The target is dTDP-4-dehydrorhamnose reductase from the Parcubacteria group.

Target sequence: MLGQAILKAFNKNDSEGTSFHIIAYGRGELDITNKKSVHEKIQKLKPEVVINATGYTNVDGAETEREKAFAVNAEGVWYVAEICAQVKATLFHFSTDYIFDGKEPEGYREDDTAHINPLNVYGDSKRAGELRIENKELNYFIIRTSWLYGAGGKNFVDTLLTRARDGQMEFKVVNDQFGKPTYTGDLAEQVLWLIERRGELKSGIYHCANEINSITHSVAGISWYDFAREIFKQAHELGIIKKAPLVVPCATFEFQRPAKRPQYSVIRNTKLSPMREWKGALRDYLTGIFLDIKR

Starting minibinder sequence: MEVDEEEVIKAKRERKPGAKNALINVENEEESDEFYKEQNKLLLKFLKRKGDEELEKKLKENFKTPKEMRKFLIKVLEKKMIEDNE

Predicted structure:
Amino acid sequence: MLGQAILKAFNKNDSEGTSFHIIAYGRGELDITNKKSVHEKIQKLKPEVVINATGYTNVDGAETEREKAFAVNAEGVWYVAEICAQVKATLFHFSTDYIFDGKEPEGYREDDTAHINPLNVYGDSKRAGELRIENKELNYFIIRTSWLYGAGGKNFVDTLLTRARDGQMEFKVVNDQFGKPTYTGDLAEQVLWLIERRGELKSGIYHCANEINSITHSVAGISWYDFAREIFKQAHELGIIKKAPLVVPCATFEFQRPAKRPQYSVIRNTKLSPMREWKGALRDYLTGIFLDIKR
Amino acid sequence: MEVDEEEVIKAKRERKPGAKNALINVENEEESDEFYKEQNKLLLKFLKRKGDEELEKKLKENFKTPKEMRKFLIKVLEKKMIEDNE
């Protein structure tokens, strides 16, 4: 999902191939849990930029697969950071809103260390990876994002639309978990913007998510319920679905999950110019889906 | 095979000054055809001369899928990156 969006952004913004010679490896070609393989590959190629879009992302599965989650999200990240420091490559790494304790309705800044307390093993493994990077003498950008959707992987938007097109007309969606949906197309453009300025910007943590125009007075983000309603509204307006299904709000306690989810996981961007408003980003994604259906 | 690594390397005459190497690693062992097509677009921009339609035609004739073409082009670009570092 994210890797495809980044390649597409490079193709769009580099019509003559003048900025970078880019190779994207899958896990079968470069397994970051294999230290020797990662070090040899990067040492031979001597890249100026490494974009680590890998991760163990099965949030619930991490509760019973702790070693796998940490092998990828911590140890593998450490091996990548170690060789990047040796060859003087700038490292771009992706982290999560699940870093935080879930208690702050106004959201979390990049420098909010007092509220770093993951609720689940996935969050713990991602935080361990961040610490492995921060402890290296290298130029790095840790990009925390939230609620990713876009082409080339399983996501909430595609899941809802597939089920609605298959005839499901009622959806129960939690309204007590708040965050920011992020379009991978827009995140990829933000990554390219950072890459171009990697010599000017400070190494550190950057929160990257589409902006929310305030909907309520007390919460900085939107609920999954609000997101689902907007998905169906726009999909209906665009003709992707004939009829908008009913979205029924429910509470987290009604659906027991192996991993705890934060009530509030709004990440605030205080270091960069804001990304565009989330409804506009969603519309661009859905417009692309509509054009593919018509073909 | 009508096209080999040395032939593709020779065809690239107009590599732009200041080109930089970037590496992306992604989670999946297998990717979609769209991922492979996007990668191939980038690899071809780096490896062919501007307006070299014959090279692109040869590559399309030799490889049946985007995945197969990518596998070849990655090997060529890796070899070129290593040589440029020498």
């Amino acid at each position: 999902m994210l890797g495809q969006a980044i390649l597409k952004a490079f193709n769009k913004n580099d019509s003559e191939g003048t900025s970078f010679h880019i190779i994207a490896y899958g896990r079968g070609e470069l397994d970051i849990t294999n230290k020797k393989s990662v070090h040899e590959k990067i040492q031979k190629l001597k890249p100026e930029v490494v974009i680590n879009a890998t991760g163990y992302t099965n949030v619930d599965g991490a509760e019973t697969e702790r070693e796998k989650a940490f092998a990828v999200n911590a140890e593998g990240v450490w091996y990548v950071a170690e060789i990047c420091a040796q060859v003087k490559a700038t490292l771009f790494h992706f982290s999560t809103d699940y870093i935080f304790d879930g208690k702050e309705p106004e959201g979390y800044r990049e420098d909010d260390t007092a509220h770093i307390n993951p609720l689940n093993v996935y969050g713990d493994s991602k935080r361990a990876g961040e610490l492995r990077i921060e402890n290296k003498e290298l130029n790095y950008f840790i990009i925390r994002t939230s609620w990713l959707y876009g082409a080339g992987g399983k996501n909430f938007v595609d899941t809802l639309l597939t089920r609605a097109r298959d005839g499901q007309m009622e959806f129960k969606v939690v309204n007590d978990q708040f965050g920011k949906p992020t379009y991978t197309g827009d995140l990829a453009e933000q990554v390219l913007w950072l890459i171009e300025r990697r010599g000017e910007l400070k190494s550190g943590i950057y929160h990257c998510a589409n902006e929310i125009n305030s909907i309520t007075h007390s919460v900085a983000g939107i609920s999954w319920y609000d997101f689902a309603r907007e998905i169906f509204k726009q999909a209906h307006e665009l003709g992707i679905i004939k009829k908008a299904p009913l979205v029924v709000p429910c509470a987290t306690f009604e659906f027991q999950r192996p991993a705890k989810r934060p009530q509030y996981s709004v990440i605030r961007n205080t270091k960069l110019s804001p990304m565009r408003e989330w409804k506009g980003a969603l519309r661009d994604y859905l417009t692309g889906i509509f054009l593919d259906i018509k073909r | 095979m009508e096209v080999d690594e040395e032939e593709v390397i020779k065809a690239k005459r107009e590599r732009k000054p200041g080109a930089k190497n970037a590496l992306i690693n992604v989670e999946n062992e297998e990717e979609s055809d769209e991922f492979y097509k996007e990668q191939n677009k980038l690899l071809l921009k780096f490896l062919k001369r501007k307006g070299d339609e014959e090279l692109e035609k040869k590559l399309k004739e030799n490889f049946k899928t985007p995945k197969e073409m990518r596998k070849f082009l990655i090997k060529v670009l890796e070899k070129k990156m290593i040589e440029d570092n020498e």

All structures and binding effects described here are predicted by computation, not measured.

Q: How does A22L + K58L compare with the starting binder, the first reference?

A: It ranks about the same, so the reference stays. On the binder's strand, L22 keeps alanine's backbone hydrogen bonds to target H21 and I23 and reaches beyond F20 to F10, I22, V49, I51 and I195. Helical position 58 makes no lasting contact either way. The contacts do not explain why the added hydrophobic packing brings no gain.

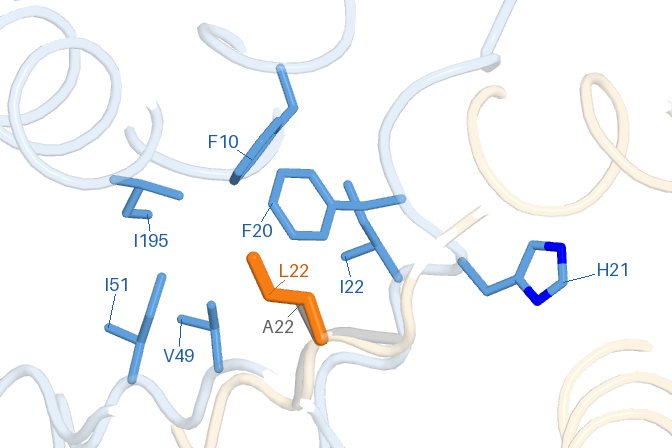
A22L, with the old side chain gray, the new one orange, and target residues including F10, F20 and I22 blue. These views use one predicted model apiece and draw its polar contacts as dashes; the description keeps to bonds found in a majority of the models.

Q: What does V26A + L42F + F46L do?

A: The predicted effect is strongly negative, and the mutant cannot be placed reliably. In the reference, loop residue V26 touches target G3, while helical L42 and F46 cover a patch including target L7, F10, F20 and I22. The replacements are all nonpolar, so shape may be the problem, though no edit is isolated.

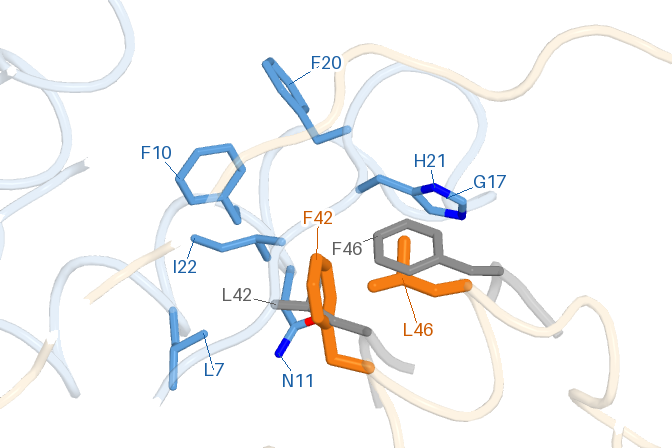
L42F + F46L with target L7, F10, F20 and I22.

Q: How does E27A + K41R + L42Y fare?

A: It ranks worse. Binder Y42 loses target L7 and hydrogen-bonds to the F20 backbone, neighboring R41 still touches target N11, and loop residue A27 gains a backbone bond to target Y25. The binder shifts and loses contacts around the start of its strand, which may outweigh the new bonds.

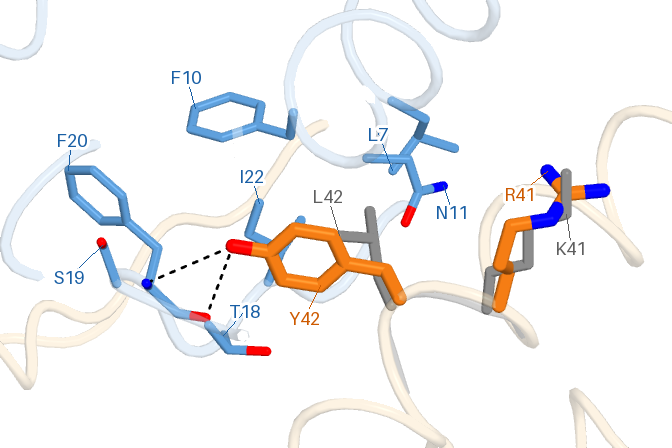
L42Y + K41R with target L7, F10, N11 and F20.

Q: What follows from K12I + A22L + K67E?

A: The modelled interface improves, and this mutant becomes the reference. L22 again reaches target F10, I22, V49 and I51. In the binder's helices, I12 now grazes target H21 and position 67 stays out of contact, while unedited loop residue E27 gains a salt bridge to target R27. Since A22L brings no gain alongside K58L, it cannot take sole credit here.

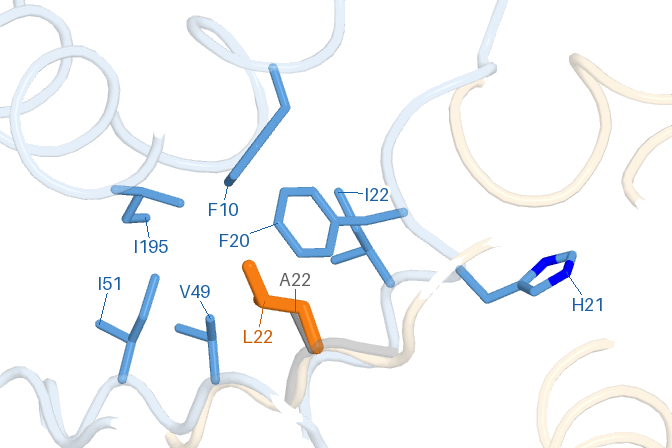
A22L among target F10, F20, I22, V49 and I51.

Q: Where does N21H + E27D + I82E rank?

A: About level with the reference, which stays. On the strand, binder H21 keeps asparagine's backbone bonds and adds contact with the target's own H21. The shorter D27 loses the salt bridge to target R27, and helical E82 keeps target K44 but leaves L45. These changes may be minor or may cancel.

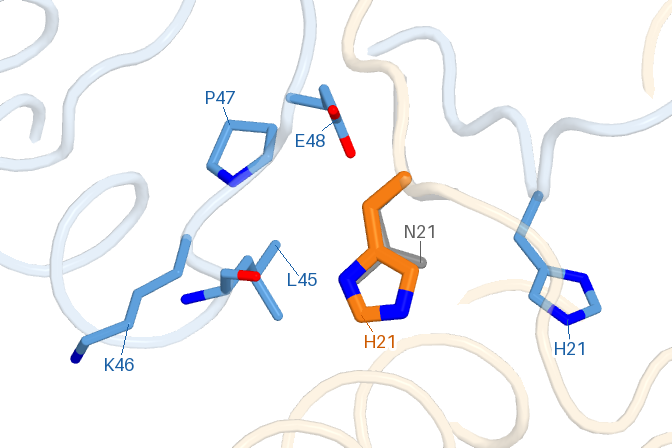
N21H with target H21, L45, P47 and E48.

Q: What is the effect of L23T + R70Q?

A: The predicted effect is neutral, and neither edit is kept. Strand residue T23 loses target L45 but preserves the backbone bonds to V49 and I51. Helical Q70 gives up arginine's salt bridge to target E29; binder K71 forms one instead, possibly compensating.

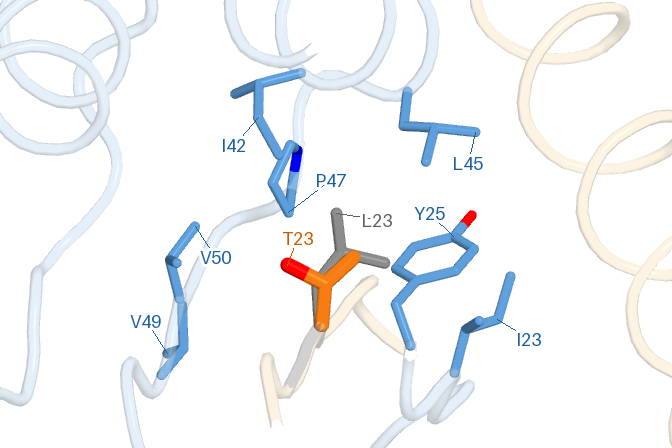
L23T with target Y25, L45, P47 and V49.

Q: How does the interface respond to E34L + E38D?

A: Its ranking hardly moves, and the reference stands. Binder position 34 loses target Q4, while the shorter D38 leaves target L7 and K8 but retains a hydrogen bond with N11. The lost helix contacts appear dispensable.

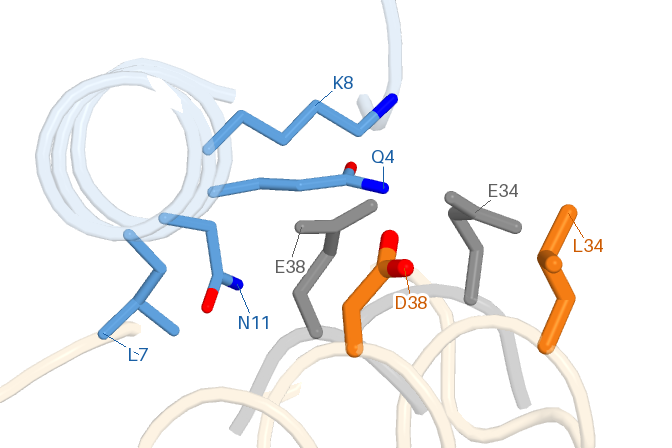
E38D + E34L with target Q4, L7, K8 and N11.

Q: What happens with L22E + N28Y + E78D?

A: The modelled interface deteriorates sharply, leaving no dependable bound arrangement. In the reference, L22 lies among hydrophobic target side chains, loop residue N28 touches target R27, and helical E78 bonds to target Y25 and K41. Burying a charge at 22 is a plausible cause, but the other edits may contribute.

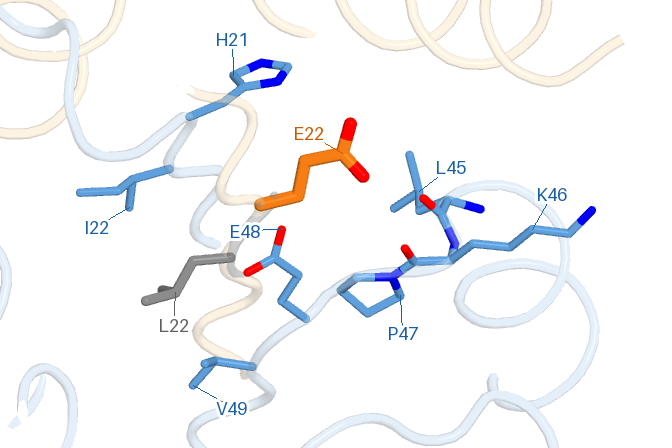
L22E with target H21, I22, P47 and V49.

Q: How does N28S + Y36F + K80L compare?

A: It ranks better and becomes the reference. Helical L80 rests against target H21, which lysine only brushed. S28 loses asparagine's hydrogen bond to the target R27 backbone, and helical position 36 has no stable contact before or after. Nonpolar packing on the histidine ring may help, though the edits are not tested separately.

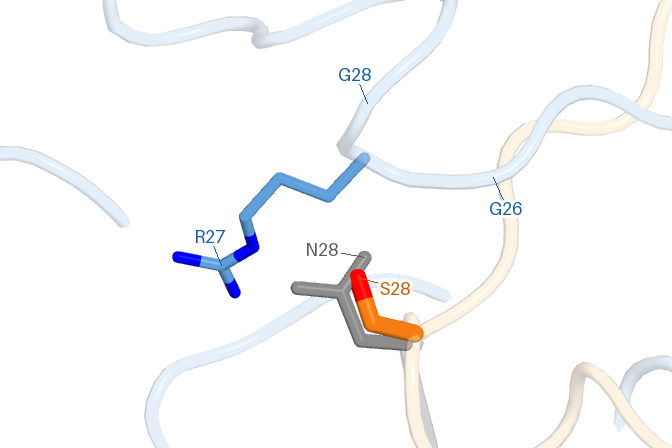
N28S beside target G26, R27 and G28.

Q: What comes of I24N + E78D?

A: A large negative predicted effect, with no trustworthy placement of the binder. Strand residue I24 had touched target I22, A24 and I51, a nonpolar surface that probably suits asparagine poorly. D78 may also be too short to reach target Y25 and K41, so either edit could be responsible.

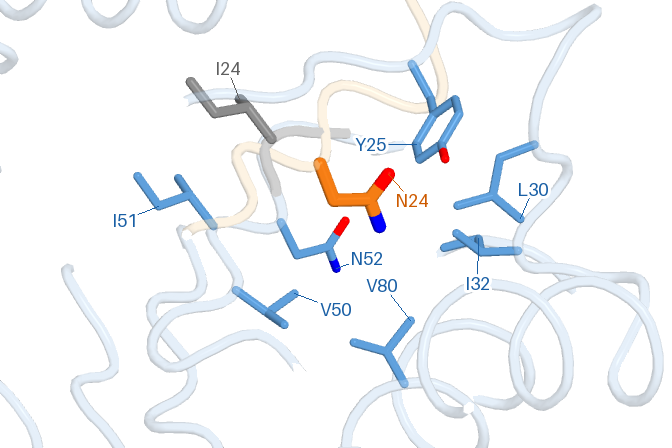
I24N with target Y25, V50, I51 and N52.

Q: How does P17K + S32A turn out?

A: The predicted effect is positive, and both edits join the reference. Helical S32 only skimmed target Q4, whereas A32 sits against target A24, a reasonable match of small nonpolar groups. Loop position 17 still makes no persistent contact, but nearby binder R15 and K16 gain salt bridges to target D14. The benefit may therefore be partly indirect.

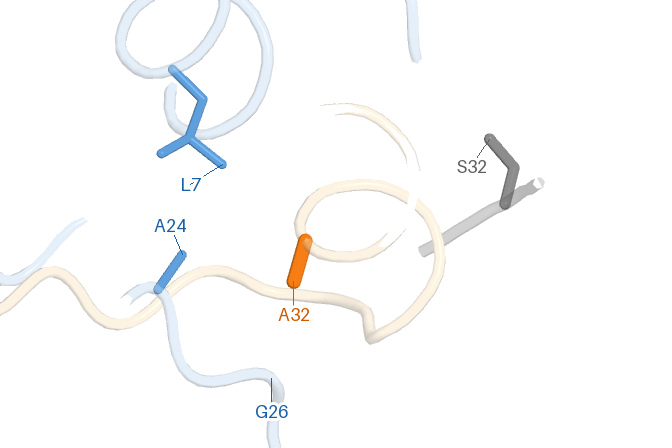
S32A with target L7, A24 and G26, the old binder overlaid on the new pose.

Q: What does N25S + I82M change?

A: Little in the ranking, so the reference remains. At the strand's end, S25 loses asparagine's hydrogen bonds to target N52 and T54 but keeps the backbone pairing with I51 and A53, which may matter more. M82 retains target K44 and loses L45, which binder L23 and M81 now touch.

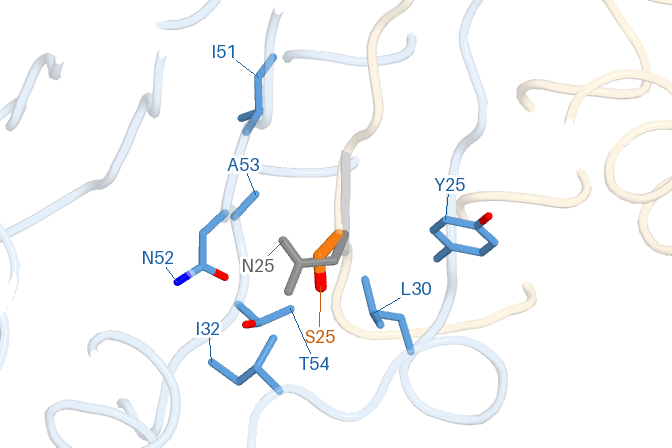
N25S with target I51, N52, A53 and T54.

Q: What is predicted for N21Y + E38L?

A: The mutant ranks far worse. Binder Y21 takes over the hydrophobic site and the backbone bonds to target H21 and I23 that L22 held, while binder K20 inherits N21's pairing with target E48 and V49. The strand thus slips by a residue, perhaps because the aromatic ring favors that site. Helical L38 also trades target N11 for Q4, L7 and K8, and its share is unknown.

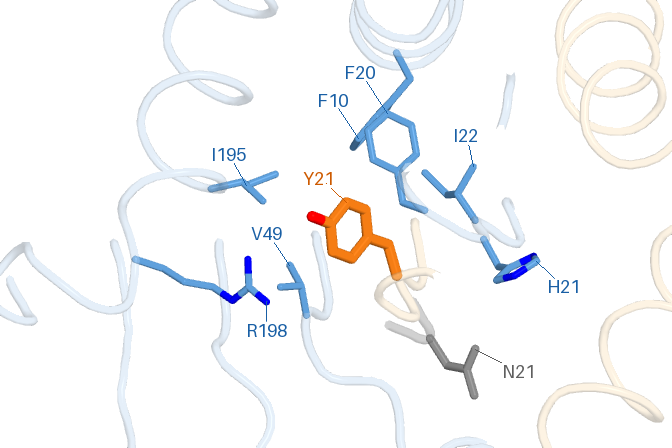
N21Y with target F10, F20, I22 and V49, the old binder overlaid on the new pose.

Q: How does A19F + E78L fare?

A: The modelled interface deteriorates greatly. Loop residue F19 touches target F20 and H21, as alanine did. L78 keeps target I23 but loses L45, the hydrogen bond to Y25 and the salt bridge to K41. Removing the carboxylate is a likely cause, although added bulk at 19 cannot be excluded.

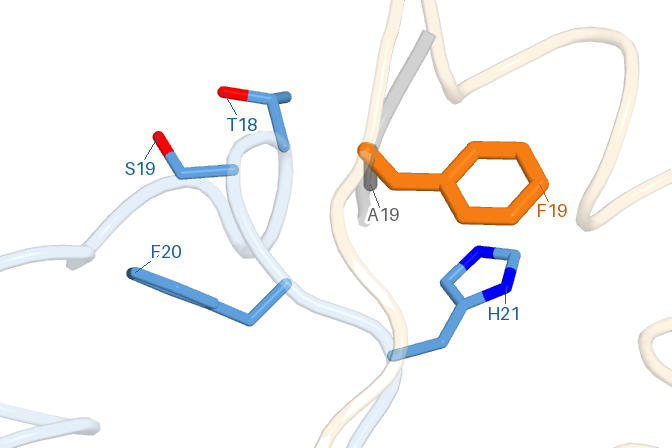
A19F beside target S19, F20 and H21.

Q: Where does N25H + D84E land?

A: It roughly ties with the reference and is not carried forward. H25 preserves the backbone pairing and a hydrogen bond to target T54, exchanging N52 for contacts with Y25, G26 and L30. Helical position 84 stays off the interface. As with serine, position 25 seems tolerant while its backbone remains paired.

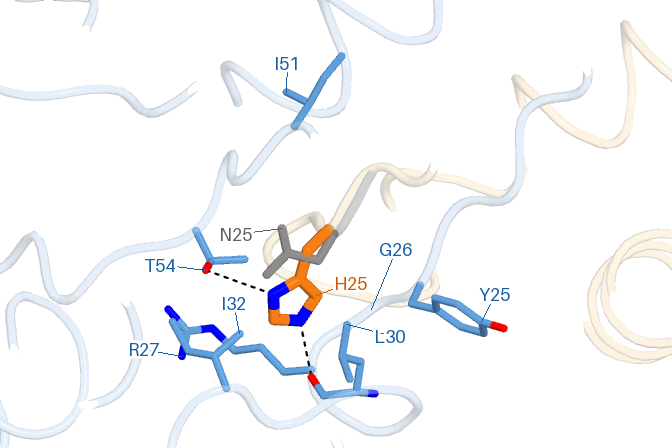
N25H with target Y25, G26, L30 and T54.

Q: What results from R15H + I24D + E31M?

A: The ranking is far worse, and no reliable complex emerges. In the reference, helical R15 forms a salt bridge with target D14, helical E31 bonds to the target M1 backbone, and I24 nestles among target I6, L7, A24, I51 and A53. Aspartate, like asparagine, probably suits that nonpolar site badly, but the other edits also remove polar partners.

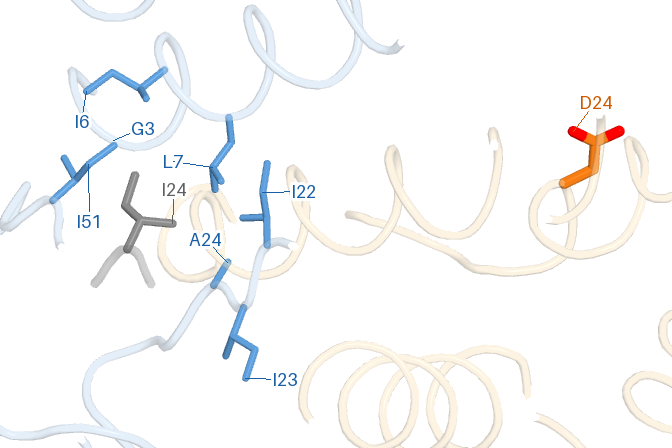
I24D with target I6, L7, A24 and I51, the mutant overlaid on the earlier design's pose.

The best design overall carries K12I + P17K + A22L + N28S + S32A + Y36F + K67E + K80L. It ranks far better than the start, and its interface is predicted with confidence.

Final sequence: MEVDEEEVIKAIRERKKGAKNLLINVESEEEADEFFKEQNKLLLKFLKRKGDEELEKKLKENFKTPEEMRKFLIKVLEKLMIEDNE

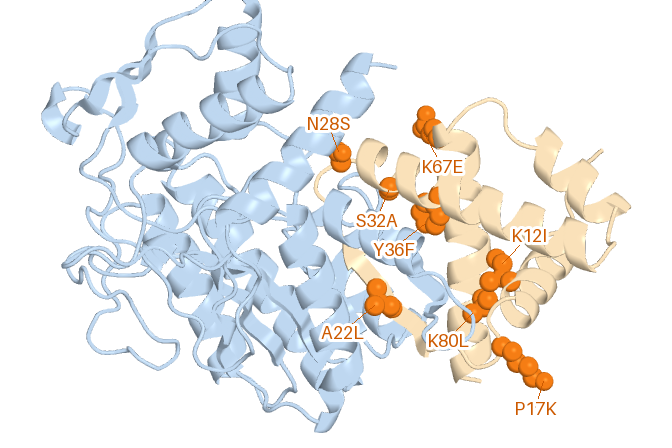
The final complex, with the target pale blue, the binder pale orange, and side chains that differ from the start as orange spheres.

The predictions favor a binder strand, positions 20 to 25, whose backbone pairs with target H21 to Y25 on one side and E48 to A53 on the other. Leucine at 22 and isoleucine at 24 suit the target's hydrophobic sites, while 23 tolerates threonine and 25 serine or histidine. Along the binder's helix, they favor glutamate at 78 for target Y25 and K41, with nonpolar residues at 74, 77, 80 and 81 over target H21 and I23. The best design also places alanine at 32 against target A24 and basic residues at 15 and 16 near target D14.

Although the evidence comes from combined edits, the predictions argue against polar or charged residues at binder 22 and 24, tyrosine at 21, shortening or neutralizing E78, and aromatic replacements for L42.